Fitting a minibinder to a helical surface of HxsD

The binder covers a helical stretch of the His-Xaa-Ser system protein HxsD from Dokdonella immobilis, where methionine, isoleucine, valine, leucine and alanine side chains lie among charged and polar ones. The binder has 89 residues and meets this surface with its first and fourth helices. All structures and binding outcomes here are computational estimates, and none has been measured.

Target sequence: MGTIELRFDAAIFSADVVVRTTYRYSGDFYTSVEHEATTFVVRLAPRSSTVNLALLEERFRTDALDERMREQIREETGEVHAALVTAALREAVPADDAGPTP

Starting binder: SSLDATIAALIDQLIKLVPNLSPETAEKLKKAMLKTIKNAKKNGGKKSKADVDEIRRLLGSPYYALIVLMFINDVLRLFFGADPDDDDN

Backbone model:
């Protein structure tokens, strides 16, 4: 059983997107990601003969577009996310530790 | 103030990012988000399919639905120590 190779234009897909997408497949596949000039090269080799290979390229490319959408969301919502983190940290600090700080 | 008030205020900030919402739809969305968080807290930190489907219906846009659902996951993780990364999308 051969390794399936998928190529992604680095101008459209960031390294983070390609790596996050590939990680989704690490349970069923031996995976690698290489950066060749203007392209990311993903290699997927099934870990066993029972791994479902149906529509693999289509499934992977759909997942990559989903990860790209999530990347855009993280950028667009960064200010709200920072406010969430700040609020959560204030909730985690015990009042007695926070109160006596002048 | 209370944690509930903090979460509600952050929901208001998030909803401002969604274009072209009528005031009626924005109010329904806020209620759906709060309900989703409340139910997830009772369900081991996992959002219910019914609550997720309602949010998708209210927004219509997969992009803005995902914005809202990712925000809810962040609330569950950061405020309630949950792991909502189980497949709820």
């Amino acid at each position: 059983m051969g390794t399936i190779e998928l190529r992604f234009d680095a101008a459209i897909f960031s390294a983070d997107v390609v790596v996050r997408t590939t990680y989704r497949y690490s349970g069923d596949f031996y995976t690698s990601v290489e950066h060749e000039a203007t392209t990311f090269v993903v290699r997927l080799a099934p870990r066993s003969s029972t791994v479902n290979l149906a529509l693999l390229e289509e499934r992977f490319r759909t997942d990559a577009l989903d990860e790209r959408m999530r990347e855009q969301i993280r950028e667009e919502t960064g200010e709200v996310h920072a406010a969430l983190v700040t609020a959560a940290l204030r909730e985690a600090v015990p009042a007695d530790d926070a109160g006596p700080t002048p | 103030s209370s944690l509930d008030a903090t979460i509600a205020a952050l929901i208001d900030q998030l909803i401002k990012l969604v274009p072209n919402l009528s005031p009626e739809t924005a109010e329904k969305l806020k209620k759906a988000m709060l309900k989703t968080i409340k139910n997830a807290k009772k369900n081991g930190g996992k959002k219910s399919k019914a609550d997720v489907d309602e949010i998708r219906r209210l927004l219509g846009s997969p992009y803005y639905a995902l914005i809202v659902l990712m925000f809810i996951n962040d609330v569950l993780r950061l405020f309630f120590g949950a792991d909502p990364d189980d497949d709820d999308n």

Each variant makes one replacement in the incumbent, the best design so far, and is compared with it.

What does I11V do in the binder's first helix, where Ile11 has no steady contact with the target?

Result: The score is essentially unchanged. Val11 makes no steady contact either, although binder Leu17 now touches target Val80. A methyl group lost away from the interface probably matters little, and the starting design remains the incumbent.

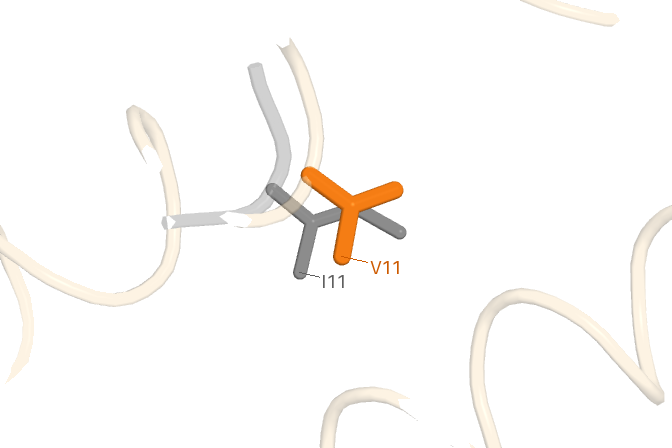
I11V, with no target residue near enough to draw; close-ups show the old side chain in gray, the new in orange and target residues in blue. These views use one predicted model apiece and draw its polar contacts as dashes; some don't hold up in repeat predictions, and the text doesn't count them.

In the fourth helix, binder Leu78 rests against target Leu84 and Val85. How does L78E, which puts an acid there, fare?

Result: The variant outperforms the start in silico and becomes the incumbent. Glu78 touches the same two residues, as its methylene groups allow, while binder Val75 slips away from target Leu84. These contacts do not explain the gain.

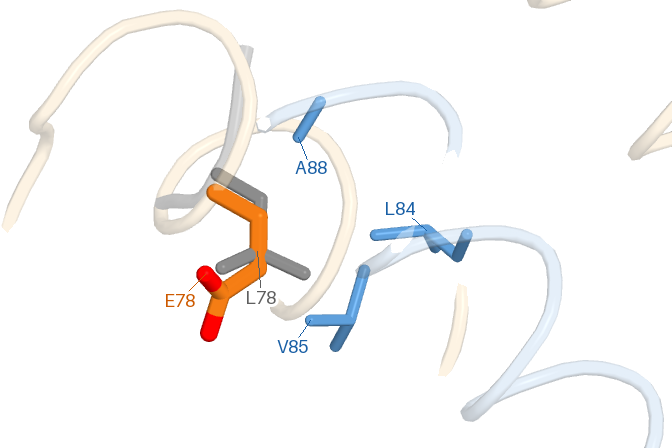
L78E beside target Leu84, Val85 and Ala88.

Binder Ile67, also in the fourth helix, lies on target Ile73 and Thr77. What follows from I67M?

Result: Predicted affinity increases, and the new incumbent carries both L78E and I67M. Met67 keeps both contacts and also reaches target Glu76, though binder Glu78 loses touch with target Val85. A longer, unbranched side chain probably follows this surface more closely while remaining nonpolar against Ile73.

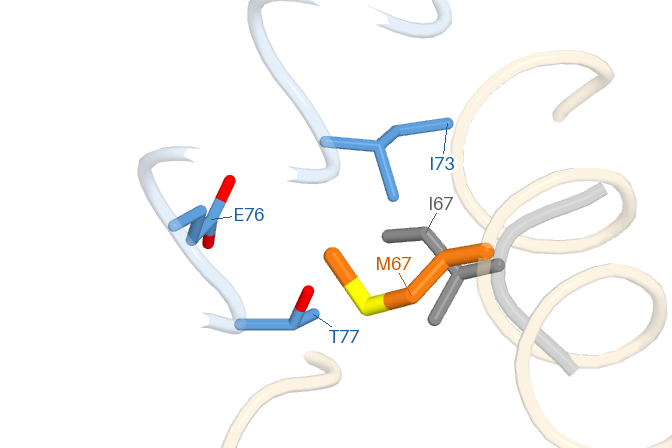
I67M with target Ile73, Glu76 and Thr77.

Binder Glu78 now touches only target Leu84. What happens when E78M removes its charge?

Result: The modelled interface is about as good as before, so Glu78 stays. Met78 spreads across target His81, Leu84 and Val85 to no advantage. Since a neutral residue does equally well, the negative charge seems dispensable.

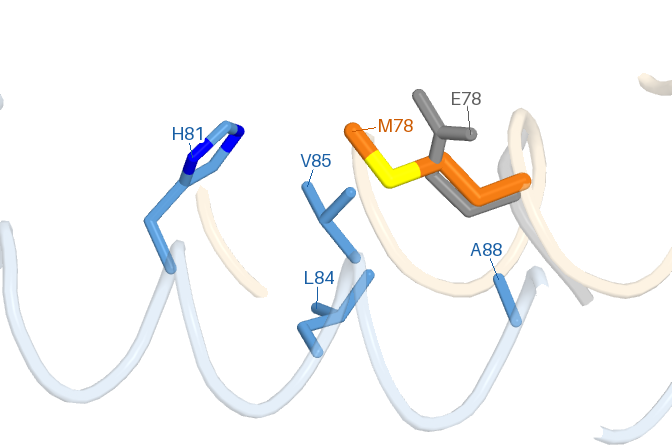
E78M near target His81, Leu84, Val85 and Ala88.

Binder Leu66 sits in the fourth helix against target Met69, Arg70 and Ile73. What is the effect of shortening it with L66V?

Result: Predicted affinity holds steady, and Leu66 is retained. Val66 reaches all three partners, which suggests that a smaller nonpolar side chain is enough here.

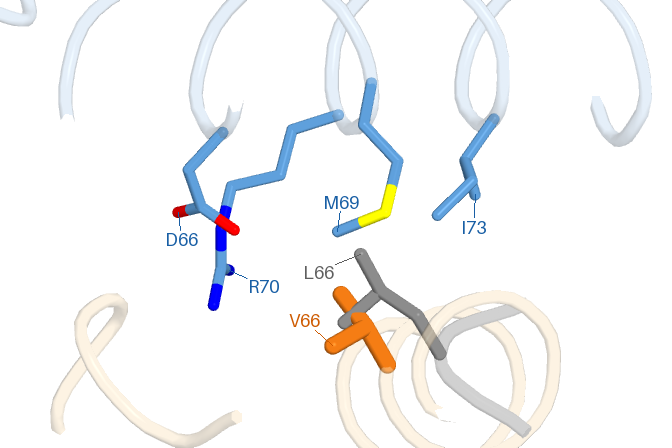
L66V among target Asp66, Met69, Arg70 and Ile73.

On the first helix, binder Leu17 touches target Thr77. How does its isomer compare in L17I?

Result: The variant ties with the incumbent by the score and is set aside. Ile17 keeps target Thr77 and adds Glu76, but the extra contact apparently contributes little.

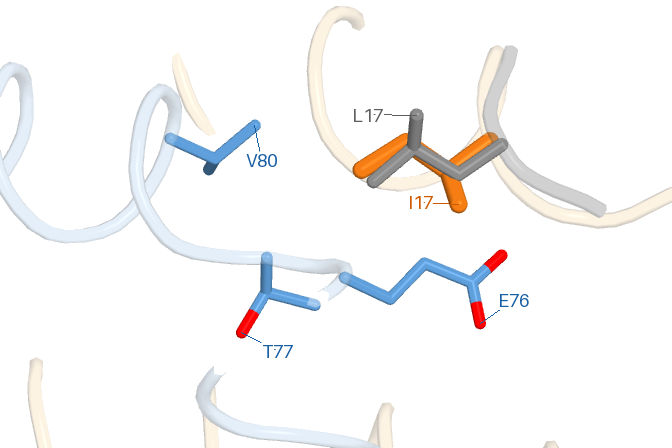
L17I facing target Glu76, Thr77 and Val80.

E78D keeps the charge of binder Glu78, which leans on target Leu84, but removes a methylene. Does the length matter?

Result: There is no appreciable change in silico, and Glu78 remains. Asp78 still touches target Leu84, so the extra reach of glutamate appears unnecessary.

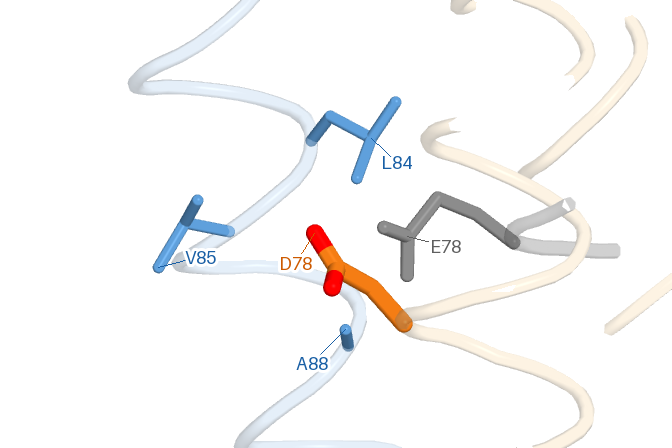
E78D alongside target Leu84, Val85 and Ala88.

What if L17V shortens binder Leu17, the residue lying against target Thr77?

Result: The modelled interface neither improves nor deteriorates, leaving the incumbent in place. Val17 trades target Thr77 for Glu76, and binder Gln13 comes to rest on target Val80. The contact between position 17 and Thr77 looks expendable.

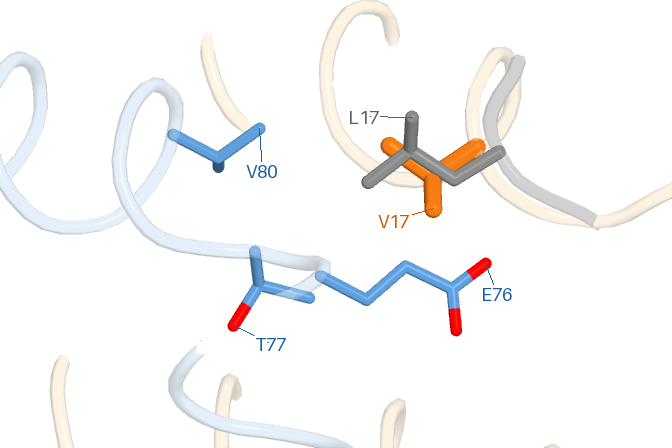
L17V with target Glu76, Thr77 and Val80.

In the fourth helix, binder Tyr63 covers target Met69, Gln72 and Ile73 and hydrogen-bonds to Glu76. What comes of Y63L?

Result: This variant underperforms in silico, so Tyr63 stays. Leu63 holds on to target Met69 and Ile73 but loses Gln72 and Glu76, and binder Met67 also parts from Glu76. The cause could be the missing ring, the missing hydrogen bond, or both.

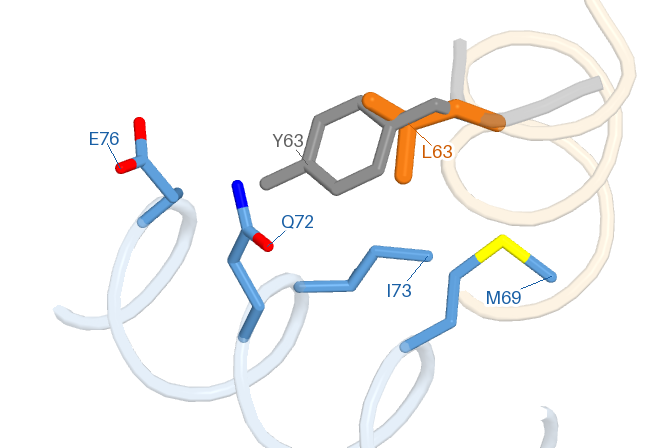
Y63L against target Met69, Gln72, Ile73 and Glu76.

Y63F removes only the hydroxyl through which binder Tyr63 bonds to target Glu76. How does that compare?

Result: Predicted affinity is about the same, and the incumbent stands. Phe63 touches target Met69, Gln72, Ile73 and Glu76 without a hydrogen bond. Binder Met67 again loses Glu76, this time without penalty. Leucine's shortfall therefore probably reflects the loss of the ring's broad, flat surface.

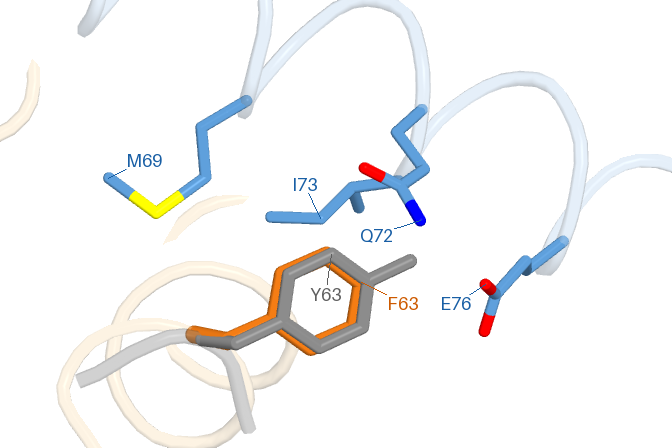
Y63F beside target Met69, Gln72, Ile73 and Glu76.

Binder Val75, in the fourth helix, only grazes target Leu84. What does an added methyl group do in V75I?

Result: The two designs are level by the score, so Val75 is kept. Ile75 settles on target Leu84, binder Gln13 meets target Val80, and binder Asp74 lies closer against target His81. Binder Leu14 loses Val80, however, so the gains and the loss may cancel.

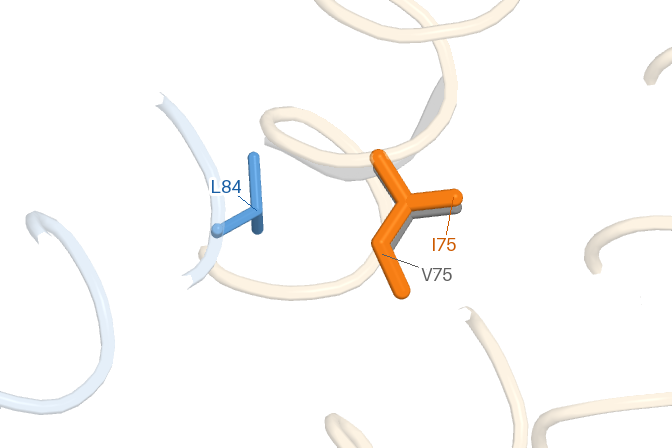
V75I next to target Leu84.

What happens when L17K puts a positive charge in place of binder Leu17, beside target Thr77?

Result: The variant performs much like the incumbent in silico and is not adopted. Lys17 leaves Thr77, hydrogen-bonds to the backbone of target Glu76 and forms a salt bridge with target Glu79. Such bonds compete with water when exposed, which may be why this position is indifferent to them.

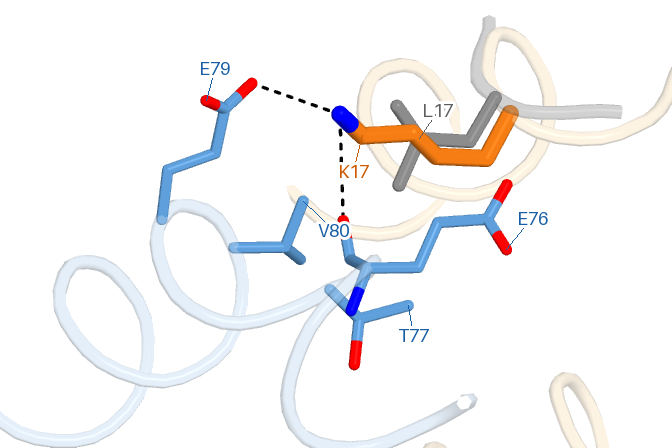
L17K near target Glu76, Thr77, Glu79 and Val80.

Binder Tyr63 spans target Met69, Gln72, Ile73 and Glu76. How does a smaller, more polar ring fare in Y63H?

Result: No clear shift in predicted affinity appears, and Tyr63 remains. His63 gives up target Met69 but keeps Gln72, Ile73 and a hydrogen bond to Glu76. All three rings reach Gln72 and Glu76 whereas leucine does not, which supports the idea that shape matters most here.

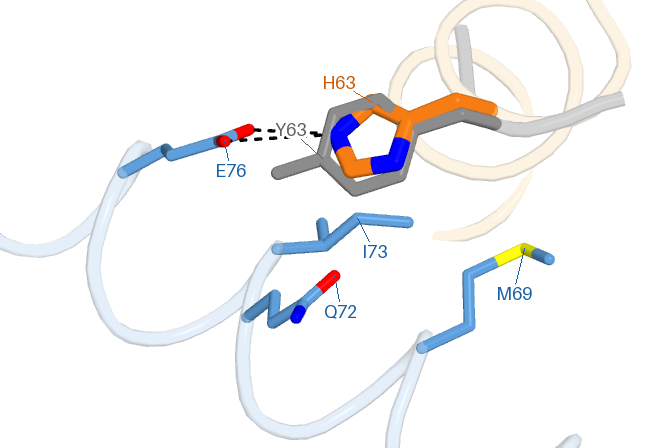
Y63H with target Met69, Gln72, Ile73 and Glu76.

Binder Met70, in the fourth helix, lies against target Arg70 and Ile73. What does M70Y make of that site?

Result: The modelled interface deteriorates sharply, and Met70 is retained. Tyr70 still touches target Ile73, while a hydrogen bond replaces the packing against target Arg70. A bulky, rigid ring probably fits poorly where flexible methionine can mould itself to the arginine's hydrocarbon stem.

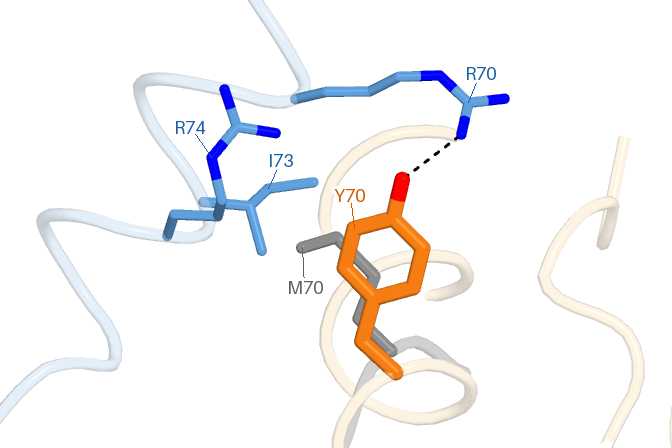
M70Y facing target Arg70, Ile73 and Arg74.

Binder Met67 contacts target Ile73, Glu76 and Thr77. What is the outcome of making it basic with M67R?

Result: The variant is far inferior by the score, so Met67 stays. Arg67 keeps target Ile73 and Thr77 and even forms a salt bridge with Glu76. The likely cost is placing a large charged group, partly stripped of water, in a spot that nonpolar isoleucine and methionine both fill more comfortably.

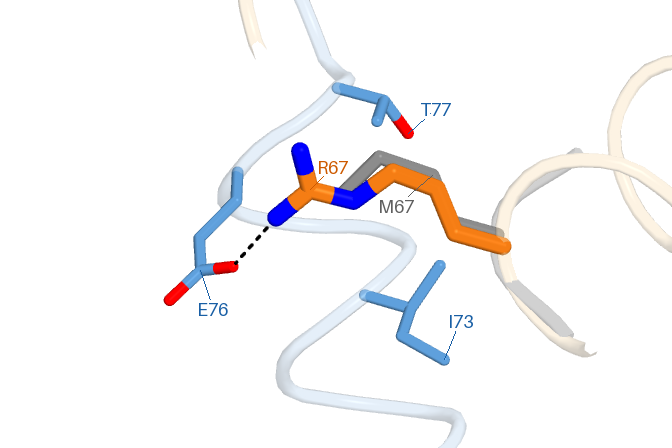
M67R among target Ile73, Glu76 and Thr77.

Binder Asp87, in a loop near the end of the chain, makes only faint contact with target Arg70. What does lengthening it with D87E do?

Result: Predicted affinity is effectively unchanged, and Asp87 is kept. Glu87 lies against target Arg70 and forms a salt bridge with it. A charge pair made from a presumably mobile, exposed loop may be worth little.

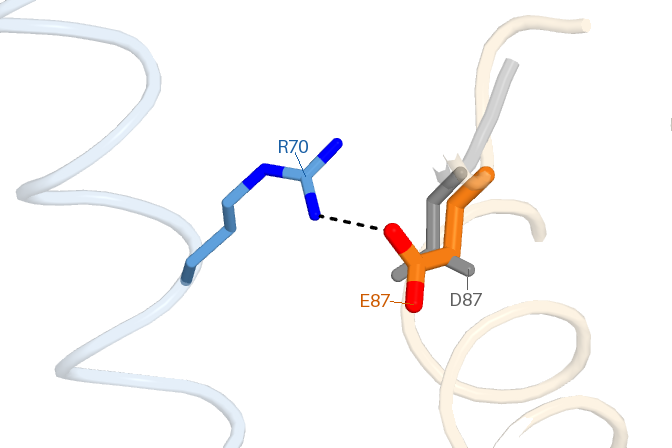
D87E beside target Arg70.

In the first helix, binder Leu10 rests on target Ala83 and Leu84. How does L10H compare?

Result: It is a draw in silico, and the incumbent is unchanged. His10 keeps both partners and hydrogen-bonds to the backbone of Ala83. Nearby, binder Val75 gains target Leu84 as binder Asp74 and Glu78 lose it, with Glu78 moving to target Val85. Binder Tyr63 also loses target Gln72. The interface seems able to absorb this reshuffling.

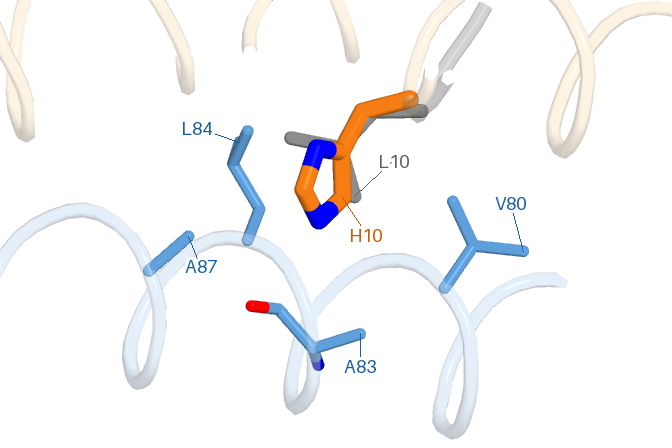
L10H near target Val80, Ala83, Leu84 and Ala87.

What happens when E78W puts a large aromatic ring in place of binder Glu78, against target Leu84?

Result: The modelled interface is of similar quality, so Glu78 stays. Trp78 touches target Leu84 and Val85. Glutamate, aspartate, methionine and tryptophan all perform alike, suggesting a permissive position and leaving the earlier gain over leucine unexplained.

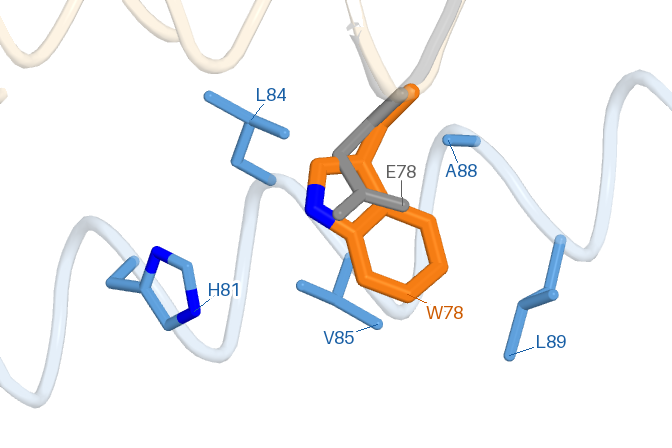
E78W with target His81, Leu84, Val85, Ala88 and Leu89.

L10V shortens binder Leu10, which lies on target Ala83 and Leu84. What follows?

Result: The score barely moves, and Leu10 is retained. Val10 merely brushes target Val80, Ala83, Leu84 and Ala87. Binder Gln13 and Leu17 close in on Val80, and binder Asp74 shifts from target Leu84 toward His81. These neighbours may make up for the smaller side chain.

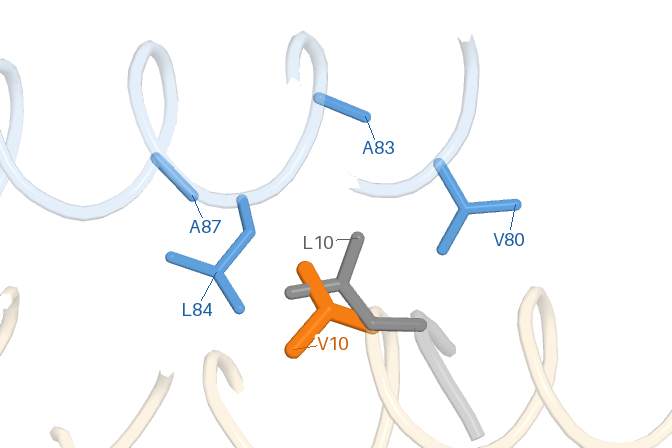
L10V facing target Val80, Ala83, Leu84 and Ala87.

The best design overall carries L78E and I67M. It outperforms the start by a large margin in silico, and its interface is predicted with confidence.

Final binder: SSLDATIAALIDQLIKLVPNLSPETAEKLKKAMLKTIKNAKKNGGKKSKADVDEIRRLLGSPYYALMVLMFINDVLREFFGADPDDDDN

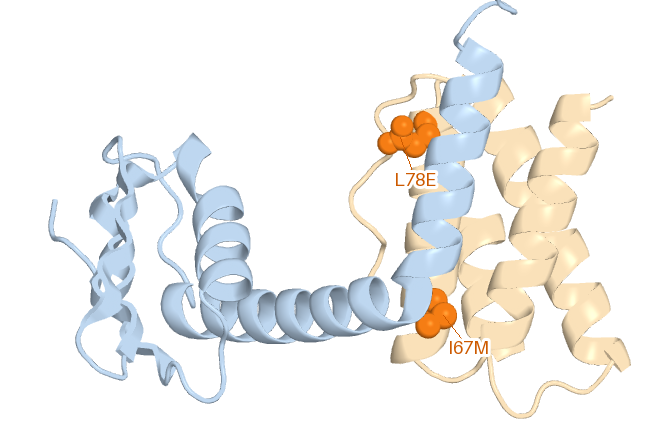
The final complex, with the target in pale blue, the binder in pale orange and the side chains that differ from the start as orange spheres.

The predictions favor a binder that fits closely around target Ile73, using positions 63, 66, 67 and 70 of its fourth helix. Position 63 prefers a ring that reaches toward target Gln72 and Glu76, and tyrosine, phenylalanine and histidine all serve. Position 66 accepts leucine or valine. Flexible, nonpolar methionine is the best residue tried at both 67 and 70. The replacements to avoid are leucine at 63 and, above all, arginine at 67 and tyrosine at 70.

Further along, binder Leu14 and Phe71 cover target Val80, binder Asp74 hydrogen-bonds to target His81, and binder Phe79 spans target Leu84, Ala87, Ala88 and Glu91, the last also touched by binder Leu3. These contacts appear in both the starting and final models, but the residues making them are not varied, so their importance is untested. At binder position 78 the predictions favor glutamate over leucine, with several other residues matching it. Binder positions 10, 11, 17, 75 and 87 tolerate the replacements tried, and no added salt bridge or hydrogen bond raises predicted affinity.